# Nanobody substitutions against a UPF0033 domain-containing protein

The target is a UPF0033 domain-containing protein from Pseudomonadota.

Target sequence: MDLEIDVVGLRCPLPVLKLKKRIEPLRPGSTIRLQTSDPTTLKDVPAYCRLAGHQVVSMQSIDPPYEFIIRMAD

Starting nanobody, numbered sequentially along the chain: QLQLVESGGGLVQAGGSMRLSCAASGSISGYYMGWHRQAPGKQRELVAAIHGGGKGYDDSVKGRFTISRDNTKNTVYLQMNSLKVEDTAVYYCARDELSKYDFAYWGQGTQVTVSS

Co-folded model of the target and the binder:
């Protein structure tokens, strides 16, 4: 992983905004592990990735902490 | 081209209250809207954000500041209560596009000065 981000305990809209901020300096194609606890992130993280051109490689959505493996756009 | 204009700043005594407004020239519905602040010699920091029904706050202002919006007026508000000297900063409104094609739009800022 090029970056691990822990936003457990944060609620909408902070998880997506912190994800975006933390990955801004990374190179294209970087990989991120994101951990969340707000169930809105199960919808909002994939929606953000779709808009930004990032790929959700995998998602653990059974129980918090939820986990997203994200590959940034090339 | 979206424009954001902040207003409502000024001088206030510690313990006082102030309400900031951010008027947008276009729709704010469905966007991540936020208030940021920059104190002298410090980096700009997120203070509060709103998206859909969700609101988030920096720990330093939680319980004292409230973000809200009126989609019919394309306006975002920041109600600031129990103000402290350390809240002194230029406050900026922003609309975050979250798209690889767009960056956040920023207003020019409004000064808030809290005197003891």
């Amino acid at each position: 992983m090029d970056l691990e981000i822990d936003v457990v305990g944060l609620r909408c809209p902070l998880p997506v905004l912190k994800l975006k901020k933390r990955i801004e300096p990374l190179r294209p194609g970087s990989t991120i592990r994101l951990q969340t606890s707000d169930p809105t992130t199960l919808k909002d993280v994939p929606a953000y990735c779709r808009l930004a051109g990032h790929q959700v490689v995998s998602m653990q959505s059974i129980d918090p902490p939820y986990e997203f493996i994200i590959r940034m756009a090339d | 081209q979206l424009q954001l204009v902040e207003s409502g700043g000024g001088l206030v005594q510690a313990g006082g209250s102030m309400r900031l407004s951010c008027a947008a020239s276009g729709s704010i519905s469905g966007y991540y809207m936020g208030w940021h602040r920059q104190a002298p010699g410090k980096q700009r920091e997120l203070v509060a954000a709103i998206h859909g029904g969700g609101k988030g706050y920096d720990d330093s202002v939680k319980g004292r500041f409230t973000i809200s919006r009126d989609n019919t007026k394309n306006t975002v508000y920041l109600q600031m209560n129990s103000l402290k000297v350390e809240d002194t900063a230029v406050y900026y409104c922003a609309r975050d596009e979250l798209s690889k094609y767009d960056f956040a739009y920023w207003g020019q800022g409004t000064q808030v000065t809290v005197s003891s």

All structures and binding outcomes here are predictions, with no measurements behind them.

## CDR3 and neighbouring loops

The first step pairs D96G with K100T in the nanobody's CDR3. D96 lies against target L17 and forms a salt bridge with target K20, while K100 rests on target A52. The pair is predicted to impair binding, so the starting design remains the incumbent, the best so far. No reliable complex emerges. Losing the salt bridge is a plausible cause, though neither substitution is tested alone.

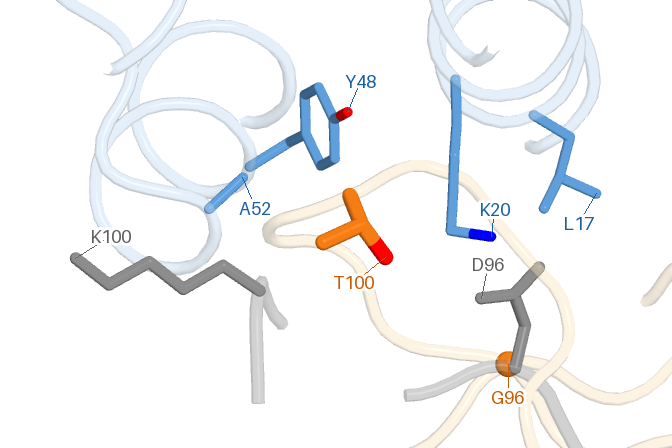
D96G and K100T overlaid on the earlier pose, with old side chains gray, new ones orange and target L17, K20, Y48 and A52 blue. Here and below, any dashes link polar atoms that lie close in one sampled model; the description keeps to bonds found in a majority of the models.

Y32W enlarges a CDR1 ring that covers target P13, V16 and L17. By the model, this variant is less likely to bind. Its placement is uncertain, and the indole may be too broad for this nonpolar patch.

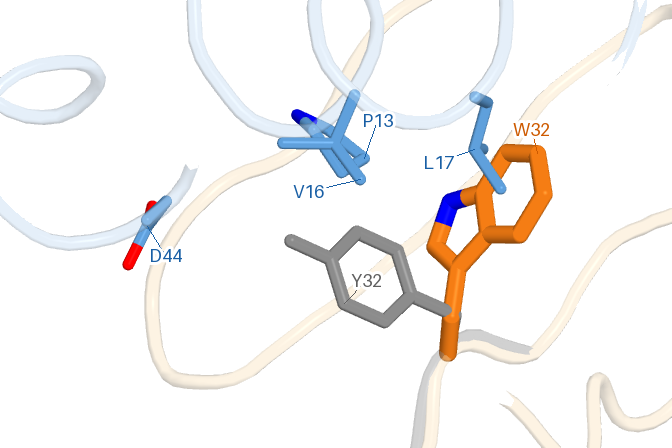
Y32W overlaid on the earlier pose, with target P13, V16, L17 and D44.

L98H replaces a CDR3 leucine nestled against target V16, K20 and Y48. The substitution is predicted to impair binding. No dependable pose results, perhaps because a polar ring suits this surface less than an aliphatic side chain does.

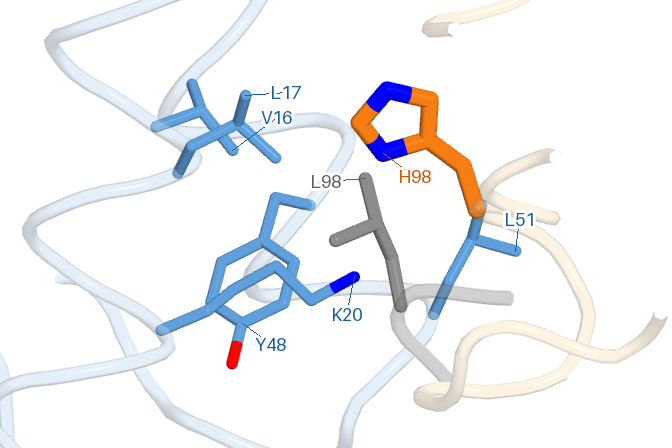
L98H with target V16, L17, K20, Y48 and L51.

Next, L98V shortens the same leucine, while G56A adds a methyl group where CDR2 skims target C12, P13 and L14. The model rates binding less likely and cannot place the variant firmly. Either crowding at 56 or reduced contact at 98 could be responsible.

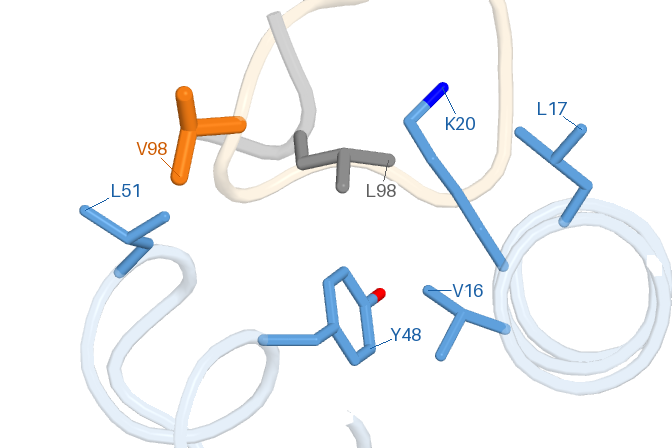
L98V overlaid on the earlier pose, with target V16, L17, K20, Y48 and L51.

E97S changes a CDR3 glutamate that has no consistent target contact. It is predicted to improve binding greatly, and the variant becomes the incumbent. S97 only grazes target L51. Elsewhere, framework L46 now meets target L14 and L17, and binder D58 forms a salt bridge with target K18, although binder Y32 loses its contact with target V16. Removing a charge with no target partner may let the whole nanobody seat better.

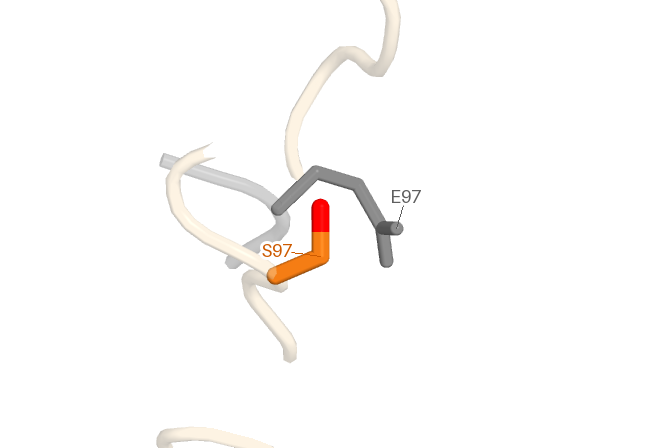
E97S, with no target residue near enough to draw.

## CDR2 at the target's C12–P13 loop

I50L reshapes a CDR2 side chain that brushes target P13. Predicted binding is essentially unchanged, and the incumbent keeps isoleucine. Leucine is just as marginal against target P13, which may explain the tie, despite a new backbone hydrogen bond between binder G56 and target C12.

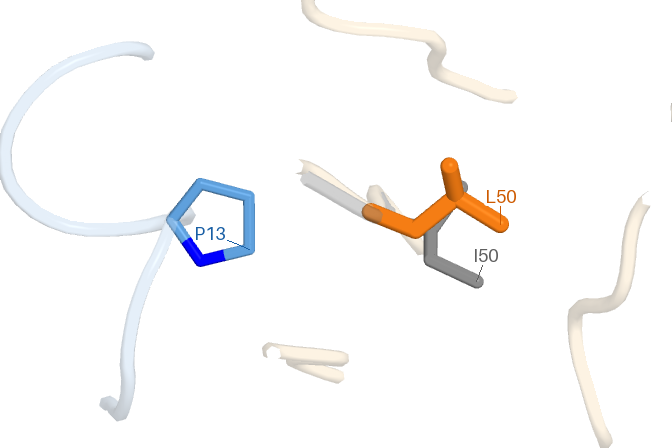
I50L with target P13.

I50F returns to that position alongside G54S, at a glycine in faint contact with target C12 and P13. This variant is more likely to bind, by the model, and both substitutions are carried forward. F50 still hardly reaches target P13, whereas S54 settles against target C12. Binder K55 loses its backbone hydrogen bond to that cysteine. The serine contact may help, but its share cannot be separated from that of F50.

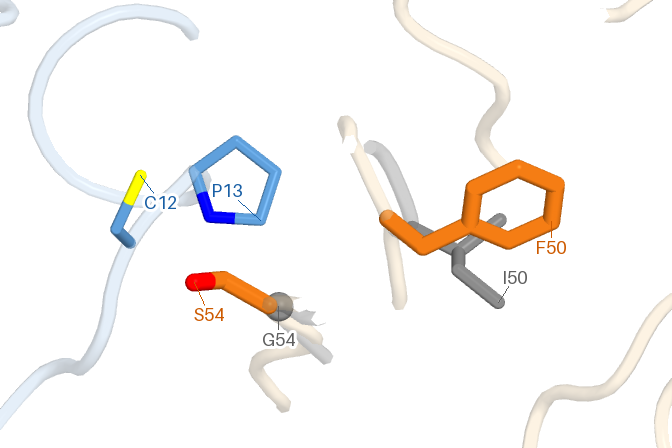
G54S and I50F with target C12 and P13.

## The CDR2 and CDR3 sides of the interface

K55A and K100Y replace two lysines. K55 skirts target R11, C12 and P13, while K100 rests on target A52 and shares a backbone hydrogen bond with target L51. Together they are predicted to impair binding severely, leaving no credible pose. Backbone bonding needs no particular side chain, so altered bulk or charge may be the problem.

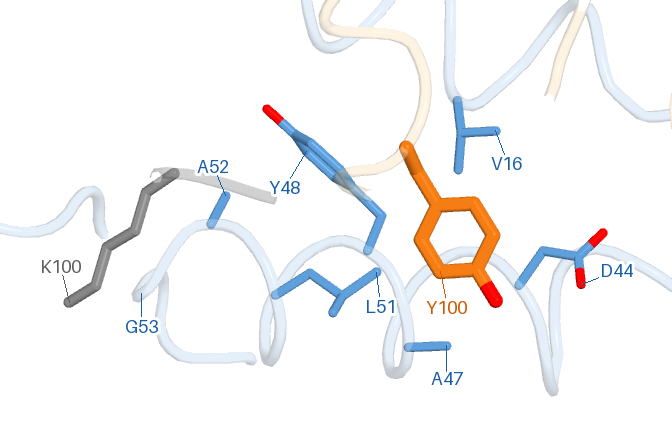
K100Y overlaid on the earlier pose, with target V16, D44, A47, Y48, L51, A52 and G53.

The following step combines G56M, at a glycine lightly touching target R11 through L14, with K100V, beside target L51 and A52. The model finds the variant far less likely to bind and gives no trustworthy complex. Methionine might crowd the target loop, or branched valine might disturb the CDR3 backbone.

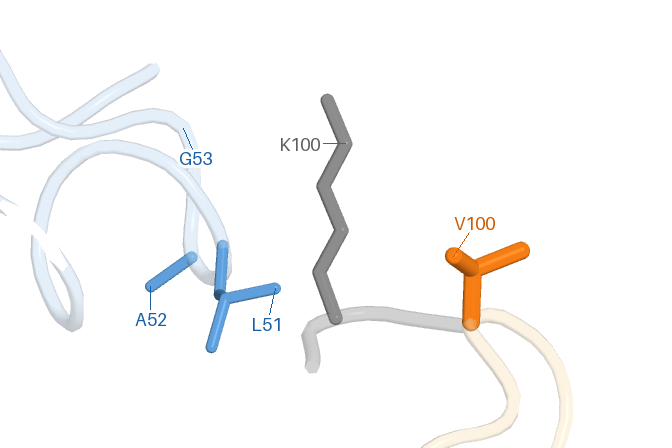
K100V overlaid on the earlier pose, with target L51, A52 and G53.

Y57F and D58F alter adjacent CDR2 residues. Y57 grazes target L10 and L14, and D58 pairs with target K18. The step is predicted to impair binding sharply. F57 keeps the same light contacts, but F58 merely brushes target L14 and K18. The missing salt bridge is the likelier cause, although the tyrosine hydroxyl disappears too.

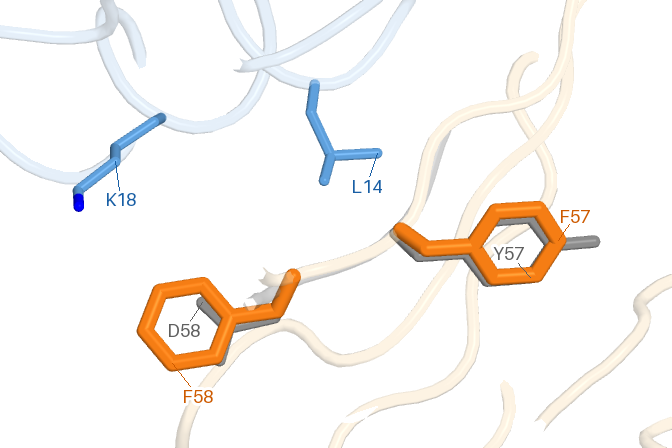
D58F and Y57F with target L14 and K18.

D96A removes the carboxylate paired with target K20, and K100H changes the residue at target L51 and A52. Binding becomes much less likely, by the model, and no firm pose is found. As with D96G, a broken salt bridge is a reasonable explanation, again confounded by a substitution at 100.

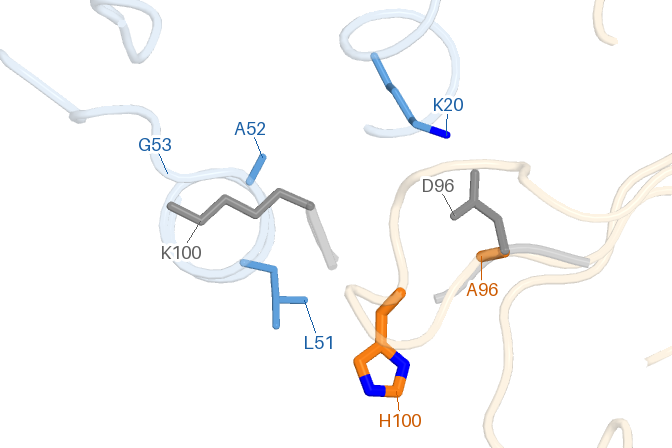
K100H and D96A overlaid on the earlier pose, with target K20, L51, A52 and G53.

Y57N shrinks the ring that skims target L10 and L14, while L98V trims the leucine on target V16, K20 and Y48. The pair is predicted to improve binding and gives the new incumbent. N57 retains its light contacts, and V98 keeps target K20 and Y48. Target V16 passes to binder Y32. Binder K55 regains its backbone bond with target C12, while binder K62 loses a hydrogen bond to the backbone of target G9. Smaller side chains may let the loops settle. Valine is evidently tolerated here, which casts suspicion on G56A in the earlier pairing, though the background differs.

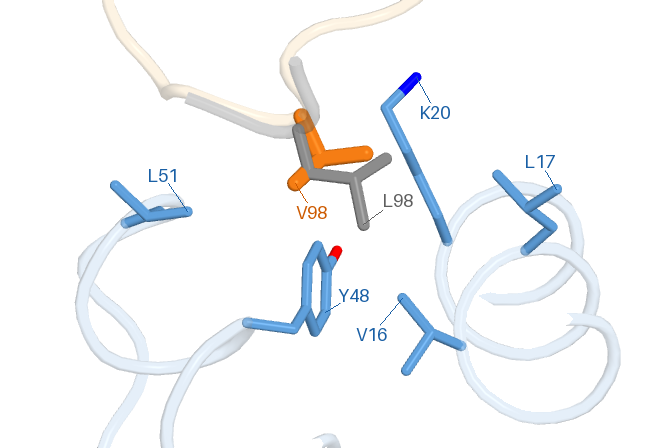
L98V with target V16, L17, K20, Y48 and L51.

G56V and V98W add bulk at the glycine bordering target R11 through L14 and at the valine on target K20 and Y48. By the model, the variant is far less likely to bind. It has no reliable placement, and crowding at either site could explain that.

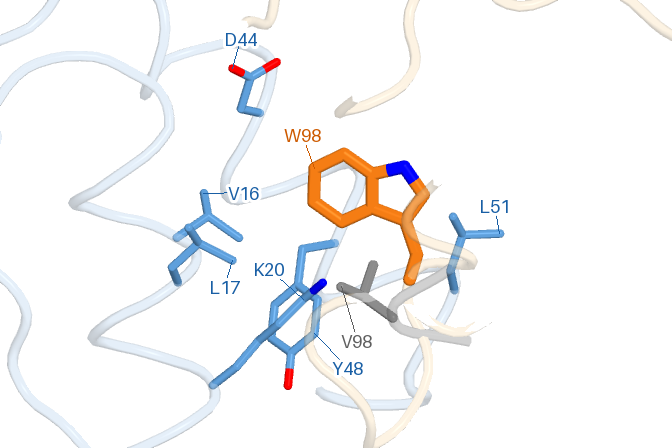
V98W with target V16, L17, K20, D44, Y48 and L51.

S54F, alone, replaces the serine lying against target C12. It is predicted to impair binding heavily, and the complex is no longer well defined. Since glycine and serine are both accommodated, the position probably has room only for something small.

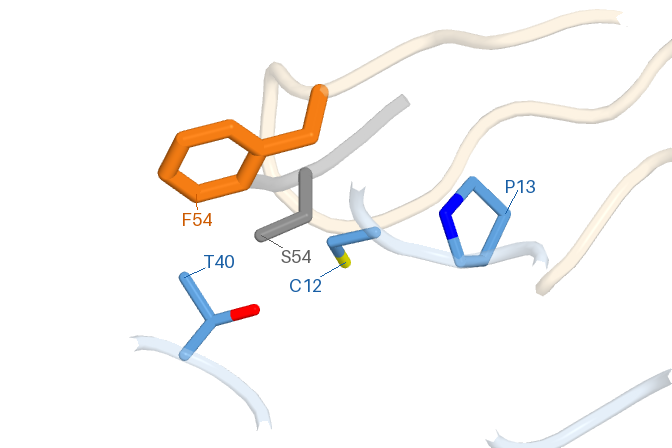
S54F with target C12, P13 and T40.

A49I enlarges a CDR2 alanine seated on target P13, and D96L replaces the acidic partner of target K20. The model judges binding much less likely, with no convincing pose. Leucine approximates aspartate's size without its charge, again suggesting that the salt bridge matters, but isoleucine could also crowd the proline.

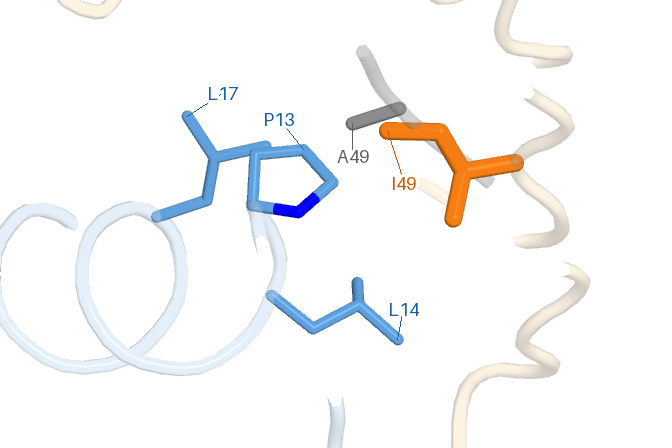
A49I with target P13, L14 and L17.

H51K exchanges a CDR2 ring resting on target P13, while S97V changes the serine just within reach of target L51. This step is predicted to impair binding greatly. Without a dependable structure, the contacts cannot say which substitution is responsible.

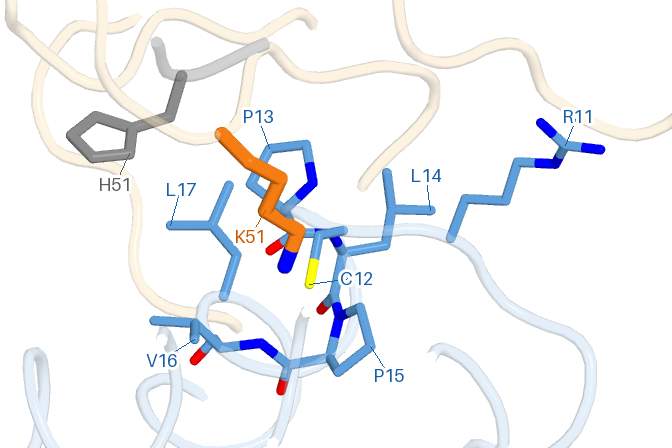
H51K overlaid on the earlier pose, with target R11 through L17.

D58N neutralizes the partner of target K18, and K100Y puts a ring at the position contacting target L51 and A52. The variant is far less likely to bind, by the model, and its pose is unresolved. Asparagine cannot form the salt bridge, but K100Y also appears in an earlier losing pair, so either may be at fault.

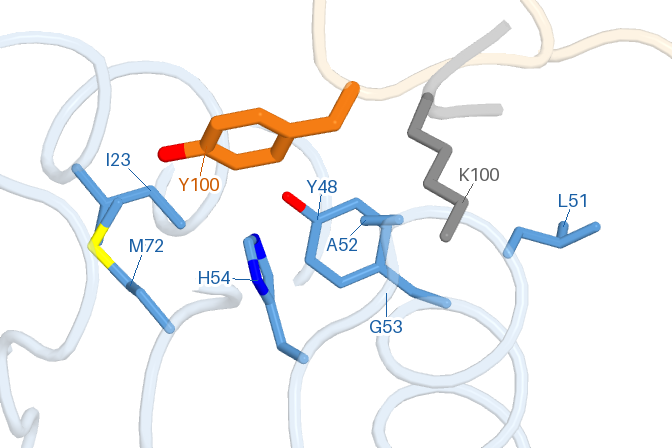
K100Y overlaid on the earlier pose, with target I23, Y48, L51, A52, G53, H54 and M72.

## The whole interface

The best design carries I50F, G54S, Y57N, E97S and L98V. By the model, it is far more likely to bind than the start, and its interface is predicted with confidence.

Final sequence: QLQLVESGGGLVQAGGSMRLSCAASGSISGYYMGWHRQAPGKQRELVAAFHGGSKGNDDSVKGRFTISRDNTKNTVYLQMNSLKVEDTAVYYCARDSVSKYDFAYWGQGTQVTVSS

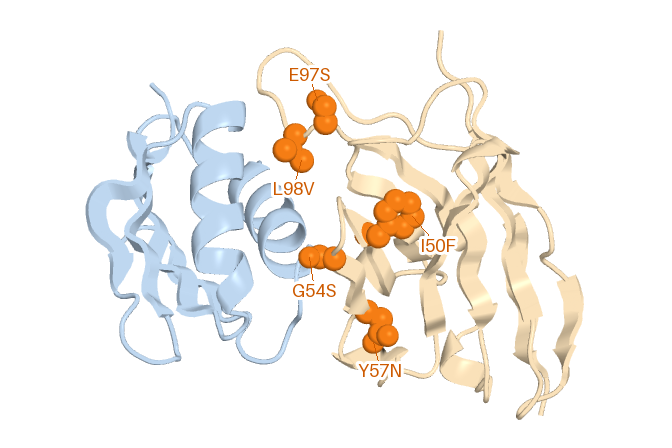
The final complex, with the target pale blue, the binder pale orange and side chains that differ from the start as orange spheres.

The predictions favor a binder that covers the target's nonpolar surface and supplies acidic partners for its helical lysines. Binder Y32 covers target P13, V16 and L17, and framework L46 meets target L14 and L17. The binder's small A49 and its H51 ring both rest on target P13. A modest aliphatic residue at 98, valine or leucine, suits target K20 and Y48. Binder D58 and D96 pair with target K18 and K20, respectively.

Along the target's C12 loop, the predictions favor small binder residues, serine at 54 and glycine at 56, with K55 supplying a backbone hydrogen bond. In CDR3 they favor serine over glutamate at 97, and retain K100 against target L51 and A52.

The clearest things to avoid, each tested alone, are tryptophan at 32, phenylalanine at 54, glutamate at 97 and histidine at 98. Every variant that enlarges binder G56 or replaces binder D58, D96 or K100 is also predicted to bind worse, although that evidence comes entirely from paired substitutions.